# A nanobody against an ArsR regulatory protein

The target is an actinomycete regulatory protein of the ArsR family, or possibly one domain of it. The site runs from an acidic patch, across a short strand, into a protruding loop, with a basic helix to one side.

Target sequence: MPEEVLAIINAIGNSARTEMLRHLSSRAMSTRELADAVGVEHSRILRHLAVLEDLDLVVADHPRGQRRGVGRVVLWTTNRKRVEELGRRWTDYATSRRPSSAAQD

Starting nanobody: QVQLVESGGGLVQAGGSLRLSCAASGSISSFAAVGWYRQAPGKQRDFLAVIFNTDITNYADSVKGRFTISRDNAKNTAYLQMNSLKVEDTAVYYCAAWRSGPYATDYWGQGTQVTVSS

The predicted pose of the binder on its target:
Amino acid sequence: MPEEVLAIINAIGNSARTEMLRHLSSRAMSTRELADAVGVEHSRILRHLAVLEDLDLVVADHPRGQRRGVGRVVLWTTNRKRVEELGRRWTDYATSRRPSSAAQD
Amino acid sequence: QVQLVESGGGLVQAGGSLRLSCAASGSISSFAAVGWYRQAPGKQRDFLAVIFNTDITNYADSVKGRFTISRDNAKNTAYLQMNSLKVEDTAVYYCAAWRSGPYATDYWGQGTQVTVSS
Repeated sequence: MPEEVLAIINAIGNSARTEMLRHLSSRAMSTRELADAVGVEHSRILRHLAVLEDLDLVVADHPRGQRRGVGRVVLWTTNRKRVEELGRRWTDYATSRRPSSAAQD
Repeated sequence: QVQLVESGGGLVQAGGSLRLSCAASGSISSFAAVGWYRQAPGKQRDFLAVIFNTDITNYADSVKGRFTISRDNAKNTAYLQMNSLKVEDTAVYYCAAWRSGPYATDYWGQGTQVTVSS
């Protein structure tokens, strides 16, 4: 199994992370707003966001070096292009399609 | 390696307008987000605006309604339109672009000076 396909399964094979992606596709949200929307403890939201961010599935409104500061609230949104790309790769693998030698947008 | 180069800064009177440009050496659409920050002497770098690759935007309260972020993917350029400029807007303006992955590196321009005179 390609490493990228396995990483997708590990990330989205969690119902909370999948619901987070759905909510963050409609608008940018803080971690508190997201915790309320998904019905999951705030500390778990932080851990889920770290998993999703490491796969480029979510993006913050600040780069990592700019998230600390005076009363700064970080907003998150789903990286729709990345979710679509990874979903296509998963689908191609699951249906026994060979990856194109030019896997382009 | 992507390089970002800001331009369009300069001296302007209060109430005036400037448009800043941020030209990218690679595909600007490959970034999850592009943003503008500014830094006045002796102060921390302040957030101004962000545009995501979905075209969703967010602004700092201090510039909401006066500044507009945009991008032109065909030109690999992001813009900051600044209207109703105030003396307190005087700073070095930086564009930044970032991805989220495990090798997420923030890319920053070298900055362009904006000076607003009363």

All structures and binding outcomes here are computed, and none is measured. Numbering is sequential along each chain, rather than following an antibody scheme. Each mutant is made from the best design so far, the incumbent, and compared with it. Mutations are always in the nanobody.

At the start, the nanobody's CDR3 loop meets the target's acidic patch (E53, D54, D56), and its F52 and W98 lie against the target's V59 to P63. Framework residues Y37, F47 and W108 hold the target's loop at H62, P63 and Q66.

## CDR3 and the CDR1 edge

S29Y/A104V enlarges two peripheral residues: S29 in CDR1 grazes target K81, and A104 in CDR3 has no steady contact. Does predicted binding go up, go down or stay flat?

It stays about flat, and the starting design remains the incumbent. Y29 still only grazes K81, while V104 rests on target R64, apparently to little effect.

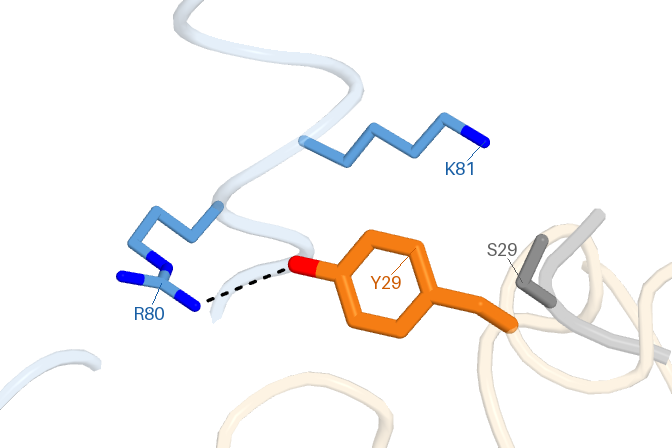
S29Y near target R80 and K81, with the old side chain gray, the new one orange and target residues blue. Throughout, dashed lines are the polar contacts of just the one model drawn; the discussion ignores those that don't recur across predictions.

P102E/D106E changes two CDR3 residues, which lie against target D54 and P63 respectively. How does this mutant fare?

It fares better in the prediction and becomes the incumbent. E102 makes a backbone-to-backbone hydrogen bond with D54, and E106 stays on P63. Replacing proline frees a backbone NH, which may explain the gain, though the longer acid at 106 could also contribute.

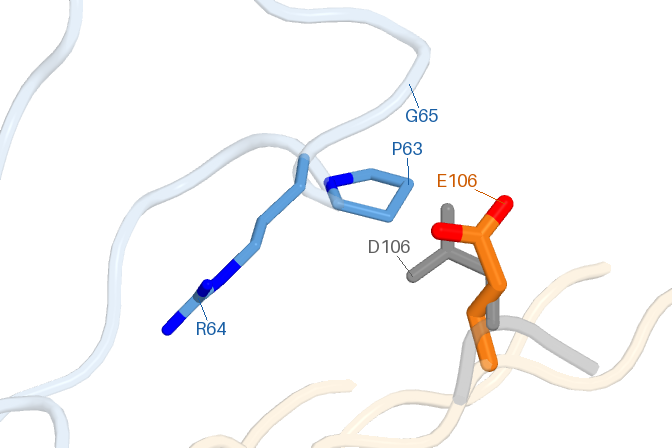
D106E beside target P63, R64 and G65.

In S100G/E102K, the outgoing serine contacts target E53, D56 and V58, while the glutamate's backbone bonds to target D54. Is that a gain, a loss or no change?

The model predicts a gain, and both mutations carry forward. G100 keeps only the backbone bond to D56, K102 keeps the one to D54, and nanobody N58 loses its hydrogen bond to target D61. Lysine plausibly suits this acidic patch better than glutamate, and glycine may let the loop settle more easily.

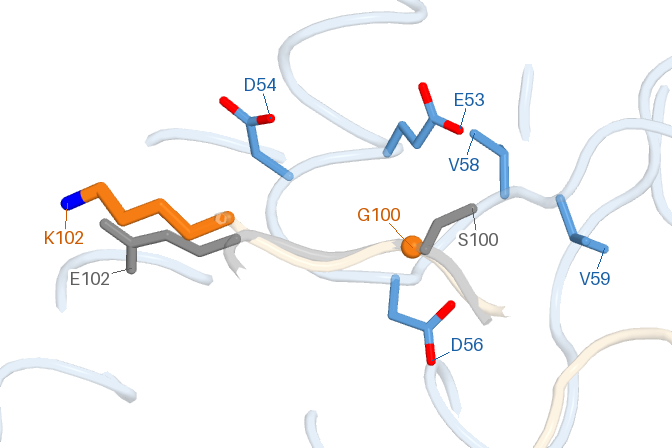
S100G/E102K with target E53, D54, D56, V58 and V59.

A33F/E106Y introduces two aromatic rings. A33 in CDR1 brushes target V59, and E106 now both rests on target P63 and hydrogen-bonds to the G65 backbone. Is the pair beneficial, detrimental or neutral?

It is predicted to be strongly detrimental, and the model cannot place the nanobody with confidence. Crowding at 33 or removal of the acid at 106 could be responsible, but there are no reliable contacts to judge by.

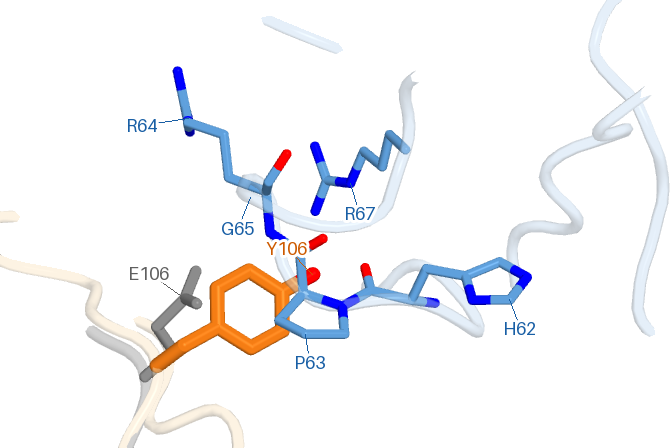
E106Y overlaid on the earlier design's pose, with target H62, P63, R64, G65 and R67.

A104E/E106Y pairs the same tyrosine with a glutamate in place of A104, which in the incumbent leans on target R64. Which way does predicted binding move?

It goes sharply down. E104 reaches target P63 and R64 but sits near the like charge of target E53. Y106 makes no steady contact, and nanobody Y37 loses its hold on target H62 and P63. Repulsion and a loosened grip on the loop may both matter.

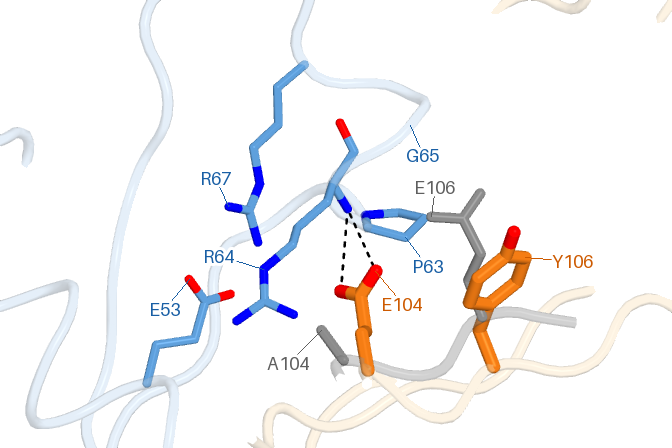
A104E/E106Y with target E53, P63, R64, G65 and R67.

R99K/A104S is a conservative pair, replacing an arginine that skims target D56 and the alanine on target R64. How does it compare with the incumbent?

It is predicted to fare about equally and is not kept. K99 remains marginal, and S104 adds a hydrogen bond to R64. Such a bond may be worth little when water can supply the same.

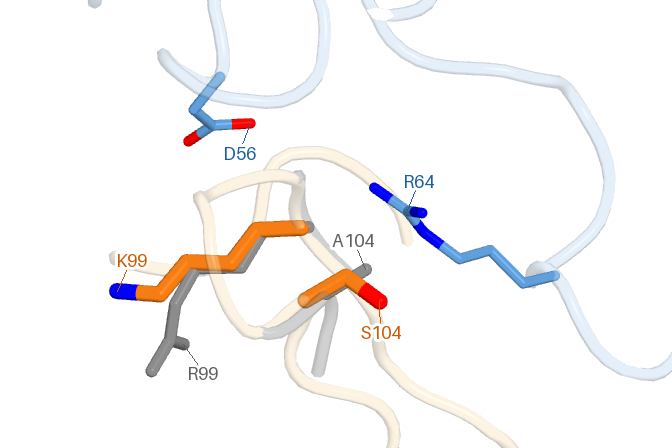
A104S/R99K with target D56 and R64.

## CDR2 and CDR3 along the strand

T54L/G101Q alters a CDR2 threonine lying against target R80 and a CDR3 glycine whose backbone bonds to the backbone of target E53. Should we expect a gain, a loss or no change?

A large loss is predicted. Yet both contacts survive, Q101 adds a backbone bond to target R64, and nanobody R99 forms a salt bridge with target D56. The contacts do not explain the result, although the loop may need a backbone shape that comes easily only to glycine.

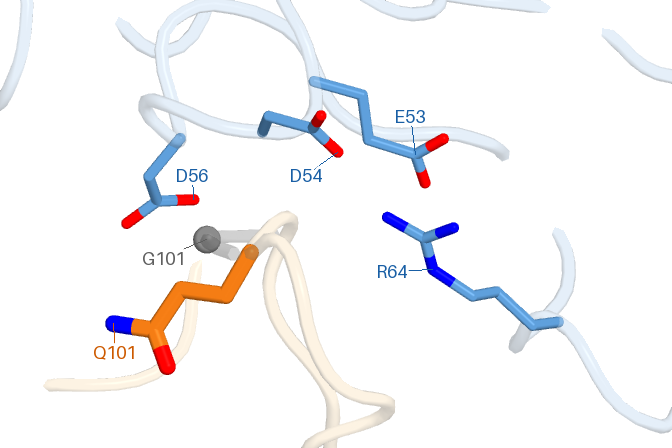
G101Q with target E53, D54, D56 and R64.

V50N/A104K puts polar side chains where V50 in CDR2 meets target D61 and A104 meets target R64. Does it help, hurt or do neither?

It hurts predicted binding. N50 stays on D61, and K104 forms a salt bridge with target D54 but also approaches the positive R64. That repulsion, or the cost of burying an asparagine, may outweigh the bridge.

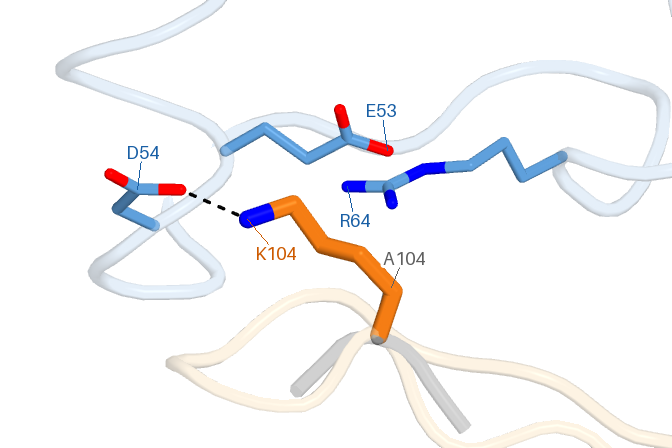
A104K with target E53, D54 and R64.

F52W/N53H enlarges two CDR2 residues. F52 covers target V59, A60, D61 and T77, while N53 hydrogen-bonds to target N79. Is predicted binding up, down or flat?

It is down. W52 extends to target A28 and L75 and adds hydrogen bonds, while H53 trades the N79 bond for bonds to the backbone of target R80 and K81. Nanobody Y37, however, loses its bond to target H62, so the extra bulk may shift the nanobody out of its best fit.

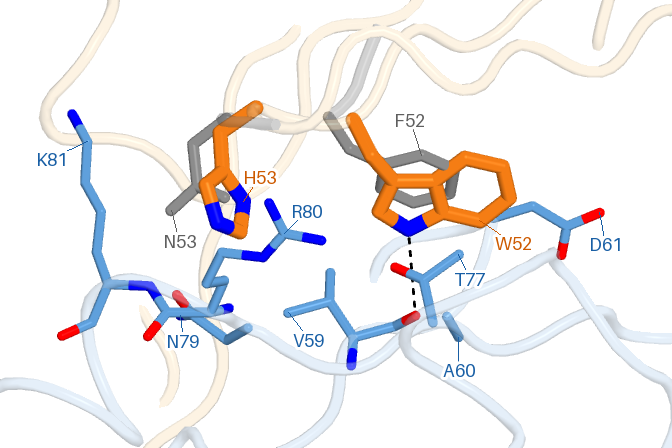
F52W/N53H with target V59, A60, D61, T77, N79, R80 and K81.

G100S/K102G restores the original serine and removes the lysine, at positions whose backbones bond to target D56 and D54 respectively. How does this combination do?

It does far worse in the model. S100 regains contacts with target E53 and V58, but G102 hardly reaches D54. Losing the backbone bond and positive charge at 102 is a plausible cause, though the serine may share the blame.

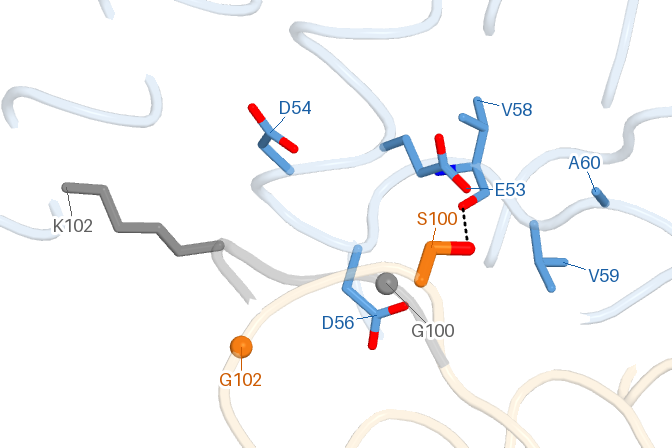
G100S/K102G with target E53, D54, D56, V58, V59 and A60.

F52P/N53T replaces the ring on the target's strand and the asparagine bonded to target N79 with compact residues. Gain, loss or no change?

The computed loss is large. P52 only grazes target V59, and T53 scarcely meets N79. The pair gives up a broad packing surface and a hydrogen bond, which probably accounts for the drop.

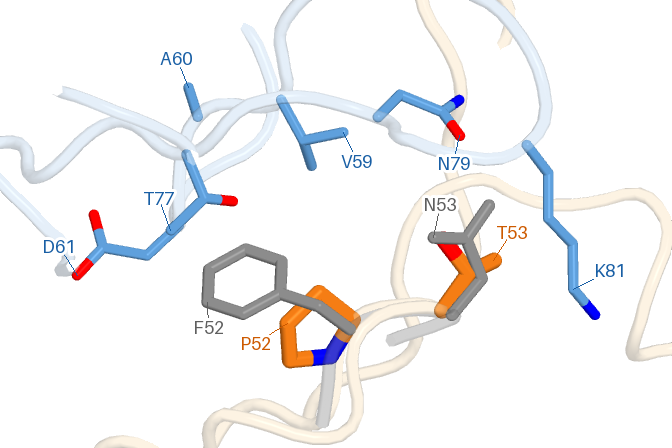
F52P/N53T with target V59, A60, D61, T77, N79 and K81.

## The target's loop and the flanks of the site

S29N/E106K changes a serine with no steady contact in the incumbent and reverses the charge of the glutamate on target P63 and G65. Is the effect beneficial, detrimental or neutral?

It is severely detrimental in the prediction, with no trustworthy bound structure. Since position 29 tolerated tyrosine earlier, suspicion falls on K106, which would bring positive charge to a target loop carrying R64 and R67.

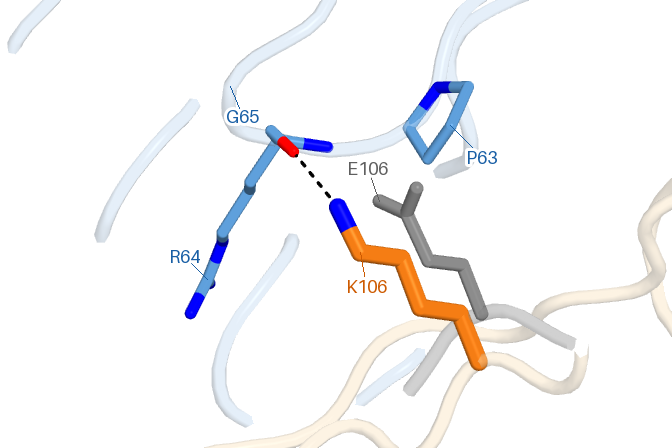
E106K beside target P63, R64 and G65.

N53D/I56A turns the asparagine bonded to target N79 into an acid and trims a CDR2 isoleucine that has no steady contact. Where does predicted binding go?

It goes down. Nanobody D53 barely reaches target N79 or K81, A56 makes no steady contact, and nanobody T54 leaves target R80. The lost N79 bond is a likely cause: unlike asparagine, aspartate has no side-chain hydrogen to donate.

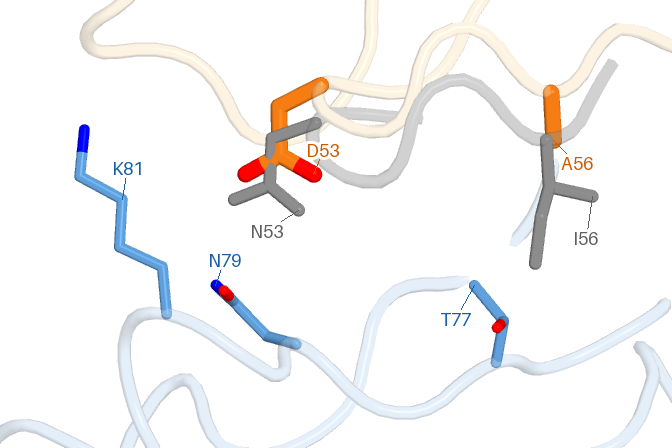
N53D/I56A with target T77, N79 and K81.

I56G/A104Y removes that isoleucine side chain entirely and puts a ring where A104 leans on target R64. How does it fare against the incumbent?

It is predicted to fare better and takes over. Y104 lies against R64 and hydrogen-bonds to its backbone, while G56 has no steady contact. Nanobody V50 and F52 lose touch with target D61 and A60 respectively. Tyrosine offers arginine a broad, uncharged face, which may be the advantage, but glycine could also ease the CDR2 turn.

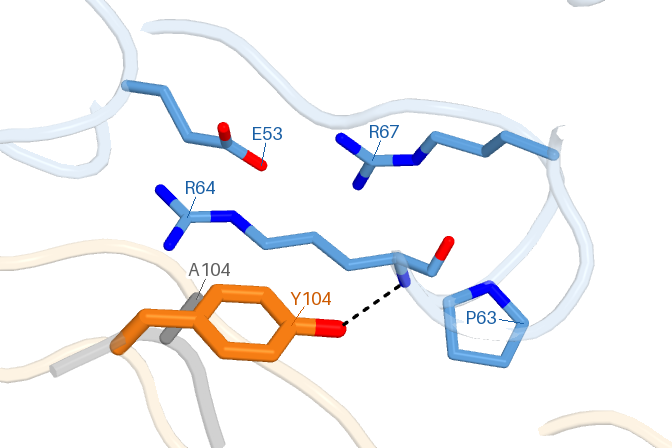
A104Y with target E53, P63, R64 and R67.

R99M/G100F puts hydrophobic side chains at two positions by target D56, which R99 skims and G100 binds through its backbone. Does the mutant gain, lose or hold level?

It loses heavily in the model. M99 remains marginal, while F100 keeps the backbone bond and presses on target E53, V59 and P63. Nanobody N53 loses a backbone bond it had been making to target K81. The ring may act as a wedge, and removing a positive charge near the acidic patch could add to the cost.

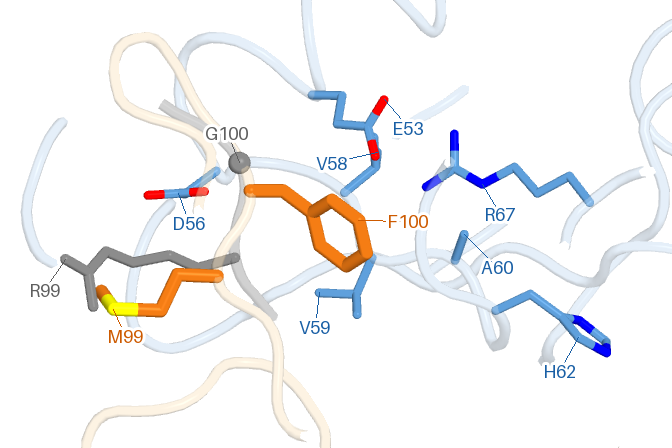
G100F/R99M with target E53, D56, V58, V59, A60, H62 and R67.

N58T/E106Y changes a CDR2 asparagine that now just brushes target D61 and L75, along with the glutamate on target P63. Is this helpful, harmful or neutral?

It is predicted to be harmful. T58 stays marginal and Y106 rests on P63, but nanobody W108 loses its own contact with that proline. Every mutant that removes the acid at 106 does worse, which suggests that it matters, although it is never changed alone.

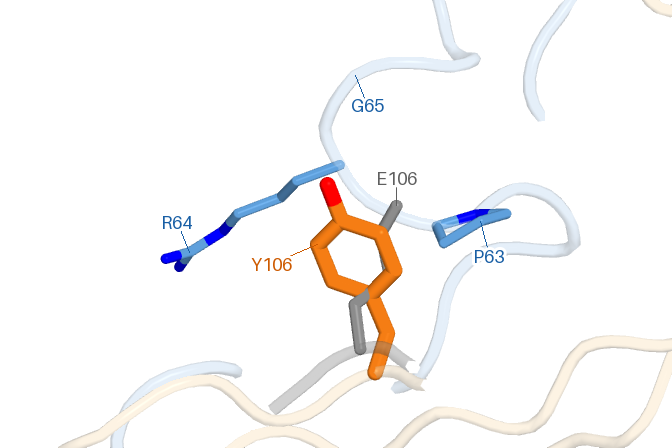
E106Y beside target P63, R64 and G65.

## What this target wants

The best design is the incumbent left by I56G/A104Y. It differs from the start by I56G/S100G/P102K/A104Y/D106E and is predicted to bind far better, with a confidently modelled interface.

Its sequence: QVQLVESGGGLVQAGGSLRLSCAASGSISSFAAVGWYRQAPGKQRDFLAVIFNTDGTNYADSVKGRFTISRDNAKNTAYLQMNSLKVEDTAVYYCAAWRGGKYYTEYWGQGTQVTVSS

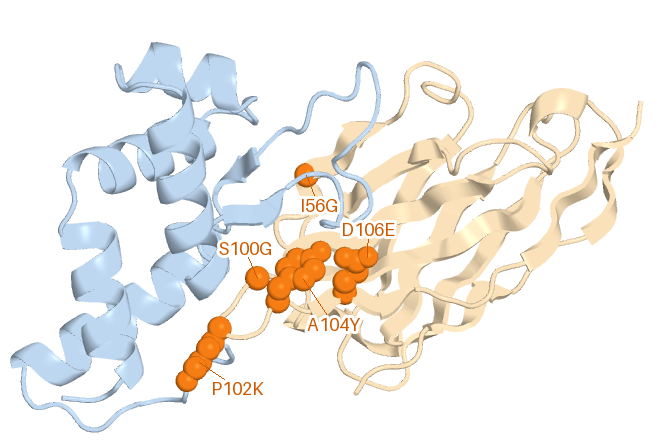
The final complex, with the target pale blue, the nanobody pale orange and side chains that differ from the start as orange spheres.

At the acidic patch, the predictions favor a lean CDR3 that binds through its backbone: G100 to target D56, G101 to target E53 and K102 to target D54. In the final model, K102 also forms a salt bridge with target E3.

Along the strand, they favor phenylalanine at 52, on target V59, D61 and T77, and asparagine at 53, bonded to target N79. At the target's loop, they favor an uncharged tyrosine at 104 against R64 and glutamate at 106 by P63. Nanobody Y37, F47, W98 and W108 hold the target's H62 to Q66 stretch, though no mutant tests them. Glycine at 56 comes with an improvement despite making no steady contact.

The predictions argue against bulk at 100 or 101, resizing the ring at 52, charge at 104, and tyrosine or lysine at 106. Because mutations come in pairs, each preference is an inference. Extra contacts alone are a poor guide here, since several mutants add them and still lose predicted binding.